The target is an AsnC family transcriptional regulator from Rhodospirillales, or possibly one domain of it.

Target sequence: MIDLDVLDVKILSLLQKDASLSTAEIAAAVGLSQSPCWRRIKRFRDEGLIRKEVCLLDPKVAGLGVTVFATVTLVQHSEEQVRQFEDIVDRRPEIMECYTITGNRDYLLRIVAKDIEAYDRMLTEQFLHLPIINSVNSRFALRNVKYSTELPI

The starting design is an 84-residue minibinder: GKPKQPLYLEFPWPREKDKDGRPKLNIIVNENVDFEIYSTDELRLILSLLQFAARKFKKQGKPEKAGIAESHIAQVKAELKARQ

Co-folded model of the target and the binder:
Amino acid sequence: MIDLDVLDVKILSLLQKDASLSTAEIAAAVGLSQSPCWRRIKRFRDEGLIRKEVCLLDPKVAGLGVTVFATVTLVQHSEEQVRQFEDIVDRRPEIMECYTITGNRDYLLRIVAKDIEAYDRMLTEQFLHLPIINSVNSRFALRNVKYSTELPI
Amino acid sequence: GKPKQPLYLEFPWPREKDKDGRPKLNIIVNENVDFEIYSTDELRLILSLLQFAARKFKKQGKPEKAGIAESHIAQVKAELKARQ
């Protein structure tokens, strides 16, 4: 369990909003000199709290106009079948997230595509032909009401 | 009369295959929909989804459901035009 003090939380709050801030800018904002600020940020990375730093793209501007939430059930739940499915998921760049879920469904996926025709082609030609898949139920997102990467610490 | 409802539109691909061995898409769509509740951007996406559904119903030999989708398409287009 990671033990965060008040300054740790302030630093992480700034970084979660804008990771391009320099150590100097963060230090000034939280009332630290650069060396102790840098050491705190290094600790967050070393301990794995900061996993990686990436740019976030707007999917509409990038031409990925459709987001699909799909539930998947498998034919069988053997260790081999689960591994085969999860390997395939890992290789499909269209599949942004994949969760095992409680209930009568095996997985919940978030999938992006250019349009519904592109999604249909990917699903029917490359995905639904897999013998391990029993069913897929697709629901299309209409409006993105909220998307946040900032954890409420 | 019956009150209008939000759109219910799902795209289940169950295990069953059609006569050609392809996945059998079993689209579920409701009838009495209030399209006025959606934003213009939502209606544009809904239009594309309904057009896709209508094509699939027609290909599957389901003219009654294709007619429901086509009626919805007409209503969405009328609503989009009214907002111009």

The site combines a target strand, Asn134 to Phe140, with a helical face running from Ile116 to Thr124 and loops bearing Leu128 and Leu142. The binder's first strand pairs with the target strand, and its first helix lies alongside. Residues numbered above 100 are always the target's, and the rest are the binder's unless stated. All structures and outcomes here are computed predictions, untested by experiment. Each round is compared with the reference, the best design so far.

## Round 1: Arg15Lys

Arg15, in the loop after the binder's first strand, rests against Asn134 and shares a backbone hydrogen bond with it. With lysine the prediction is essentially unchanged, and arginine stays. Lysine makes the same contacts, so they apparently do not require arginine's guanidinium group.

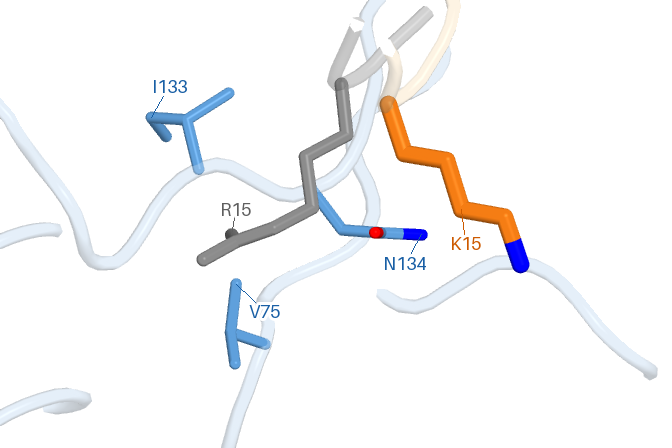
Arg15Lys, with the old side chain gray, the new one orange, and target Val75, Ile133 and Asn134 blue. These views use one predicted model apiece and draw its polar contacts as dashes; the text counts only contacts that most of the models share.

## Round 2: Phe11Leu and Arg55Phe

Phe11 in the strand pairs with the Ser138 backbone and packs against Phe140, while Arg55 in the helix forms a salt bridge with Glu117. The variant comes out behind in the prediction. It cannot be placed reliably on the target, so there are no contacts to show which edit is responsible.

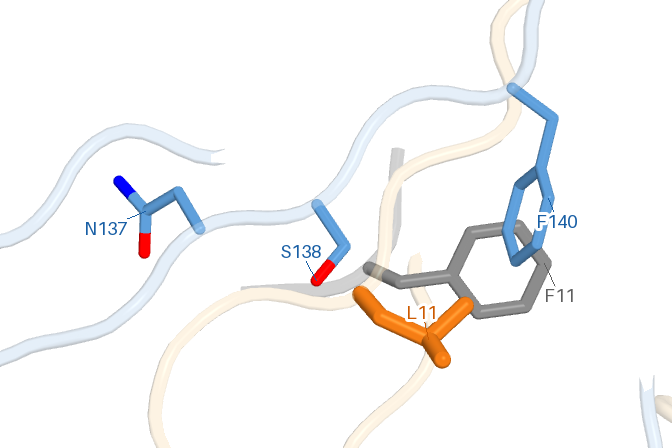
Phe11Leu, shown with target Asn137, Ser138 and Phe140.

## Round 3: Trp13Tyr

The strand's Trp13 touches Leu123, Leu128 and Val136, pairing with the last through its backbone. The modelled interface improves, and Tyr13 enters the reference. Tyrosine keeps the pairing and the leucine contacts, reaches Thr124 and hydrogen-bonds to Asp120. A ring tipped with a hydroxyl probably suits this greasy patch with its polar rim.

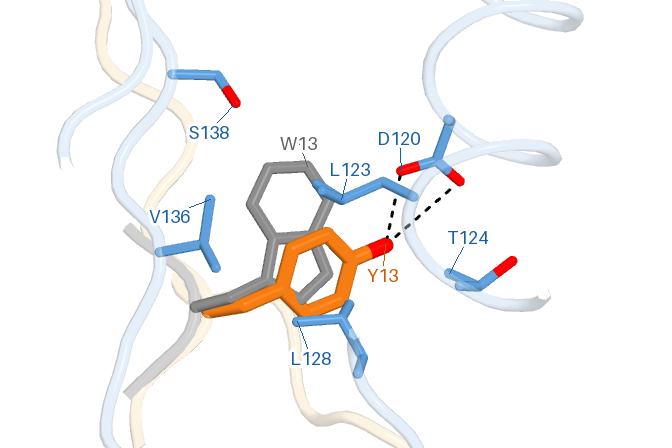
Trp13Tyr among target Asp120, Leu123, Thr124, Leu128 and Val136.

## Round 4: Phe11Ser and Tyr13Phe

These edits remove the ring lying on Phe140 and the hydroxyl bonded to Asp120. The predicted effect is strongly negative. The strand slips by two residues: Leu9 takes over Ser138 and Phe140, Ser11 pairs with Val136, and Phe13 has no lasting contact. Either edit could contribute.

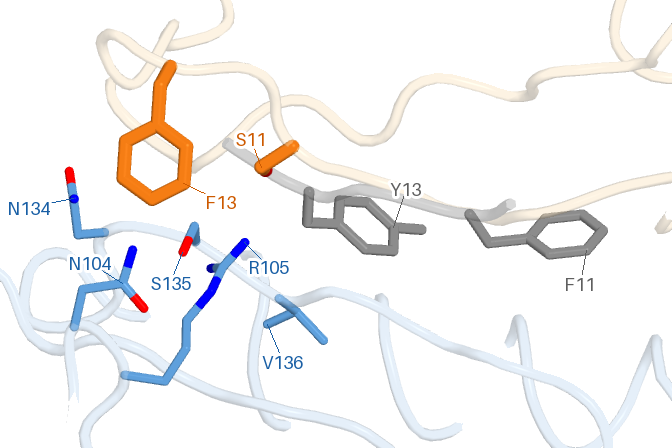
Phe11Ser and Tyr13Phe near target Asn134, Ser135 and Val136, with the old binder overlaid on the new pose.

## Round 5: Phe11Asn

Here the ring against Phe140 gives way to a small amide, with no accompanying edit. The design underperforms badly in silico. Leu9 again moves onto Phe140, Asn11 pairs with Val136, and Tyr13 loses its bond to Asp120. Phe11 therefore seems to hold the strand in register.

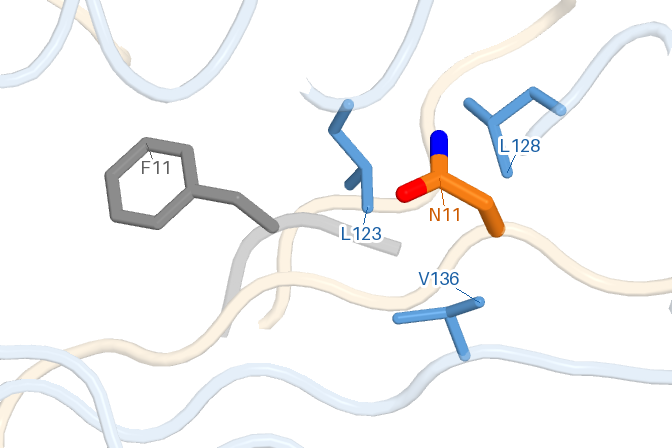
Phe11Asn near target Leu123, Leu128 and Val136, with the old binder overlaid on the new pose.

## Round 6: Phe52Tyr

Phe52, on the binder's helix, lies across Ile116, Glu117 and Asp120. Adding a hydroxyl makes the modelled interface deteriorate. Tyrosine retains the packing and even hydrogen-bonds to Asp120, so the contacts do not explain the result.

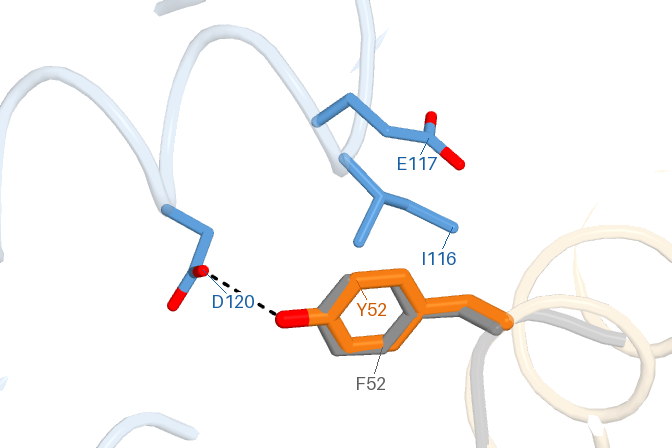
Phe52Tyr beside target Ile116, Glu117 and Asp120.

## Round 7: Lys56Asn

On the same helix, Lys56 forms a salt bridge with Asp120. The variant comes out level in the prediction and is not kept. Asn56 makes no stable contact, suggesting that the bridge is dispensable or that small gains elsewhere offset its loss.

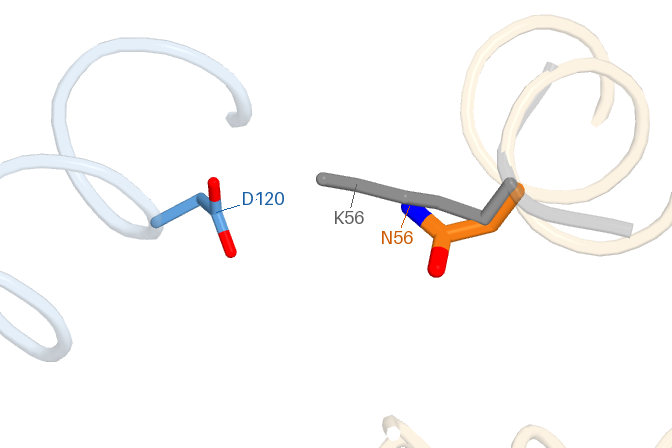
Lys56Asn, shown with target Asp120.

## Round 8: Leu45Asp and Leu49Phe

Both helix leucines cover hydrophobic surface, Leu45 on Leu142 and Leu49 on Ile116 and Phe140. Together the edits have a negative predicted effect. Asp45 trades its packing for a salt bridge with target Lys60, while Phe49 keeps its partners and adds Leu142. Charge beside a nonpolar patch or the ring's extra bulk may be the cost.

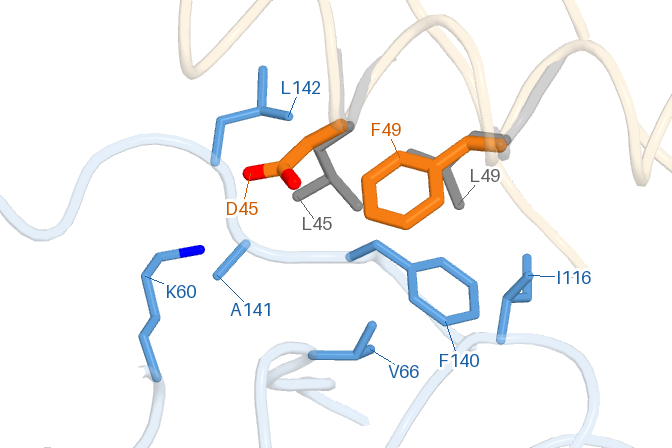
Leu45Asp and Leu49Phe with target Lys60, Ile116, Phe140 and Leu142.

## Round 9: Glu10Tyr and Tyr13Trp

In the strand, Glu10 hydrogen-bonds to Asn137 and forms a salt bridge with Arg139, while Tyr13 bonds to Asp120. This pair comes out far behind in the prediction. Both new rings pack against the target, but those polar links are gone. Round 3 already favors tyrosine at 13, and the size of this drop suggests that Glu10 matters too.

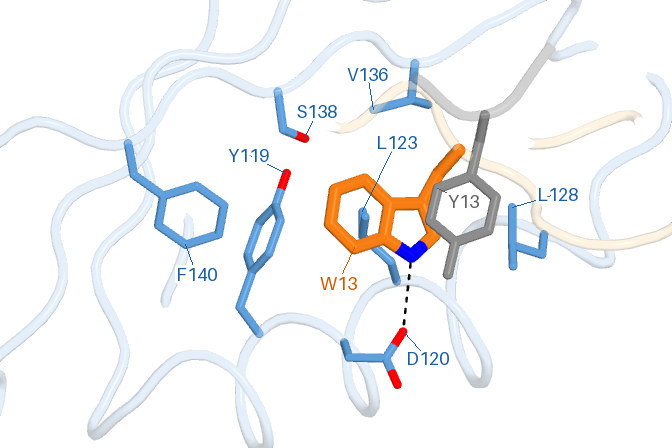
Tyr13Trp among target Asp120, Leu123, Leu128 and Val136.

## Round 10: Pro14Ser and Pro23Tyr

Pro14 in the strand only grazes Asn134 and Ser135, and Pro23 in a loop sits on Leu128. The variant outperforms the reference in silico, so both edits are carried forward. Ser14 still makes little contact, whereas Tyr23 spans Thr124 and Leu128. Broader packing may help, as may freeing the strand of a proline.

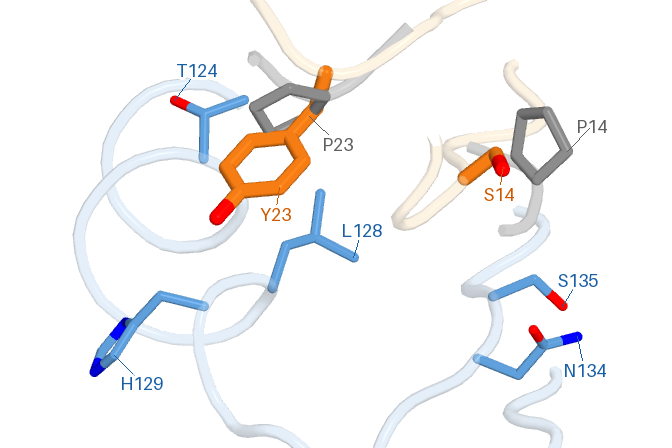
Pro14Ser and Pro23Tyr with target Thr124, Leu128, Asn134 and Ser135.

## Round 11: Gly67Ala

Gly67, in the binder's second helix, has no persistent contact with the target. The predicted effect is neutral, and glycine stays. Alanine finds no partner either, as expected away from the interface.

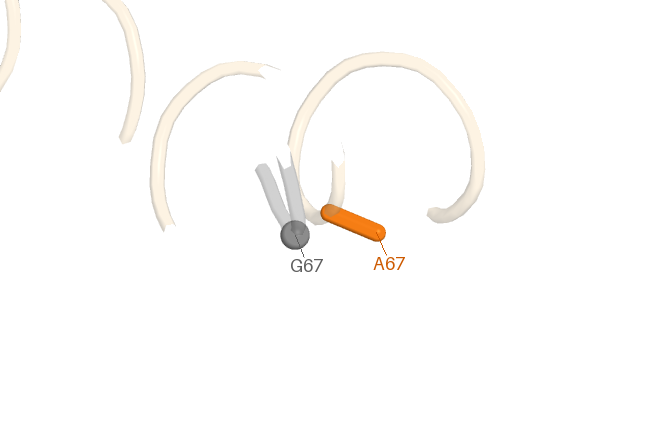
Gly67Ala, with no target residue near enough to draw.

## Round 12: Phe52Ile

A branched aliphatic side chain replaces the ring over Ile116, Glu117 and Asp120. The modelled interface deteriorates. Ile52 touches Ile116 and Glu117 but no longer Asp120. Taken with round 6, this suggests a preference for a flat ring without a polar tip.

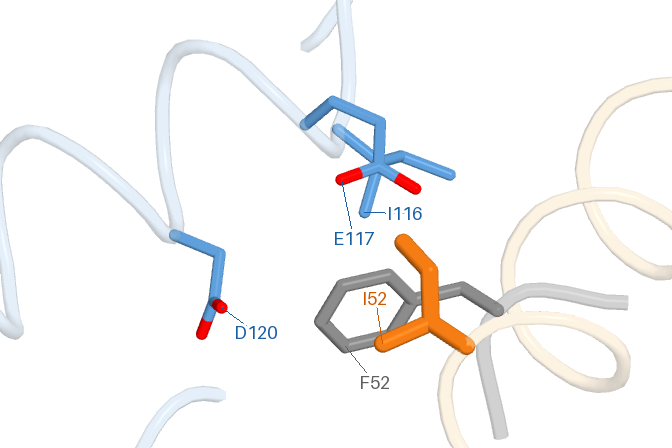
Phe52Ile beside target Ile116, Glu117 and Asp120.

## Round 13: Leu49Asp

Leu49 nestles against Ile116 and Phe140. With aspartate there, the design falls far behind in the prediction. No dependable binding arrangement emerges, plausibly because burying a carboxylate between hydrophobic side chains is costly.

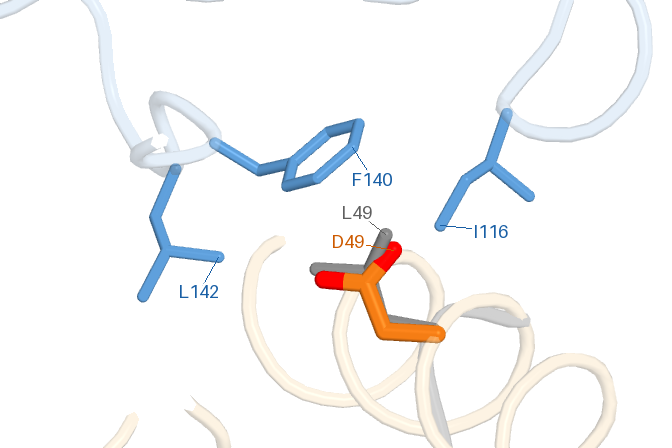
Leu49Asp, shown with target Ile116, Phe140 and Leu142.

## Round 14: Pro12Asn and Lys56Arg

Pro12 in the strand brushes Val136 and Asn137, and Lys56 pairs its charge with Asp120. The predicted effect is positive, and both edits join the reference. Asn12 hydrogen-bonds to Asn137, Arg56 preserves the salt bridge, and Tyr8 gains a hydrogen bond to Arg139. The added bonds along the target strand are a plausible cause, though neither edit is tested alone.

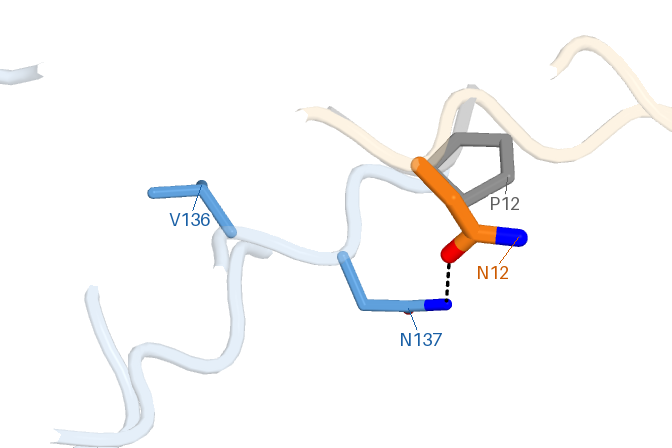
Pro12Asn beside target Val136 and Asn137.

## Round 15: Arg15Leu

Arg15 now touches target Val75 as well as its backbone partner Asn134. Leucine makes the modelled interface deteriorate sharply. The strand slides the opposite way from before, with Leu15 touching Leu128 and pairing with Val136, and Tyr13 pairing with Ser138. Since lysine was tolerated, a long, positively charged side chain may help set the register.

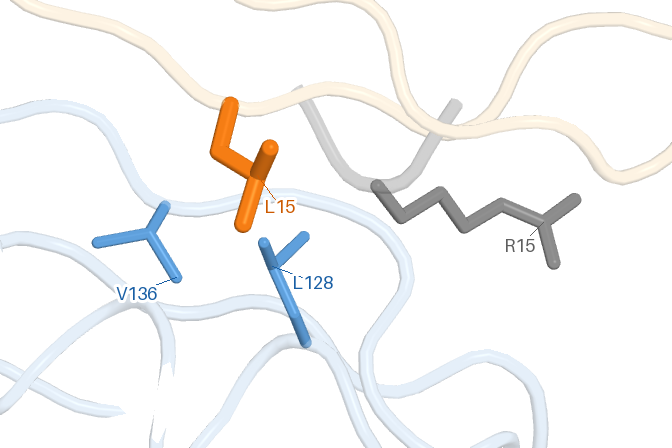
Arg15Leu near target Leu128 and Val136, with the old binder overlaid on the new pose.

## Round 16: Ser14Tyr

Ser14 makes only glancing contact with Leu128, Asn134 and Ser135. Tyrosine comes out ahead in the prediction and is kept. Its ring lies on Ser135, and neighboring Arg15 gains a hydrogen bond to the Leu130 backbone. The larger side chain probably covers surface that serine left open.

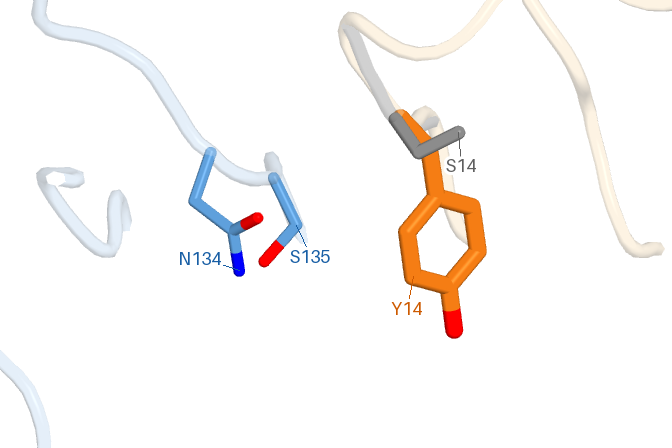
Ser14Tyr beside target Asn134 and Ser135.

## Round 17: Phe11Val and Arg15Glu

Phe11 packs against Ile116 and Phe140, while Arg15 pairs with Asn134 and hydrogen-bonds to the backbone of His129 and Leu130. In silico, the variant underperforms by a wide margin. The strand slides as in round 15, leaving Val11 without a steady partner and Glu15 near the like charge of Asp120. Both positions appear to guard the register, so either edit could be responsible.

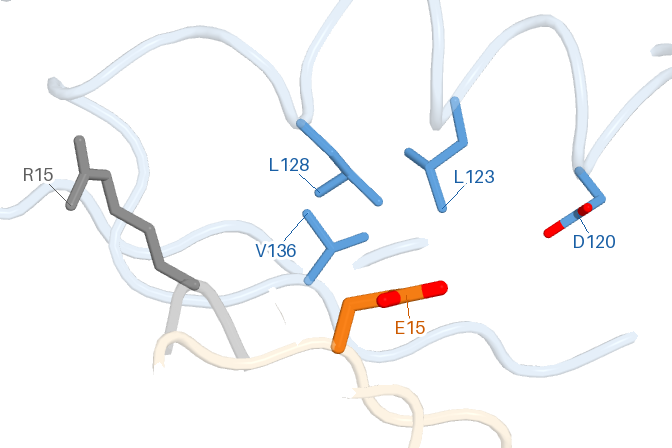
Arg15Glu near target Asp120, Leu128 and Val136, with the old binder overlaid on the new pose.

## The final design

The best design is the one from round 16, carrying Pro12Asn, Trp13Tyr, Pro14Tyr (by way of serine), Pro23Tyr and Lys56Arg. It comes out far ahead of the start in the prediction, with a confidently modelled interface.

Final sequence: GKPKQPLYLEFNYYREKDKDGRYKLNIIVNENVDFEIYSTDELRLILSLLQFAARRFKKQGKPEKAGIAESHIAQVKAELKARQ

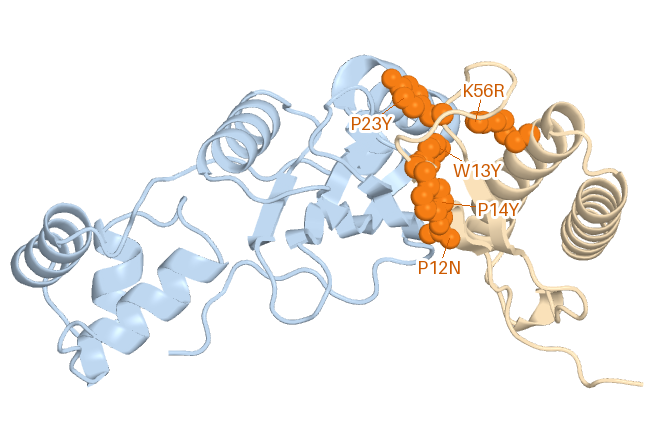
The final complex, with the target pale blue, the binder pale orange and side chains that differ from the start as orange spheres.

## What this target wants

The predictions favor a binder strand whose positions 11, 13 and 15 pair with target Ser138, Val136 and Asn134. Side chains appear to fix that register: phenylalanine at 11 against Phe140, tyrosine at 13 reaching Asp120, and a long basic residue at 15. Around them, the favored design has glutamate at 10 facing Arg139 and tyrosine at 14 over Ser135. Asn12 and Tyr23 add contacts, though each arrived with another edit.

On the helix, the predictions favor leucines at 45 and 49 over the hydrophobic patch of Ile116, Phe140 and Leu142, with phenylalanine at 52. Salt bridges line the rim, though the one from position 56 seems optional. The changes to avoid, on this computed evidence, are shrinking Phe11, removing the positive charge at 15, putting acids on the hydrophobic patch, and exchanging Phe52 for tyrosine or isoleucine.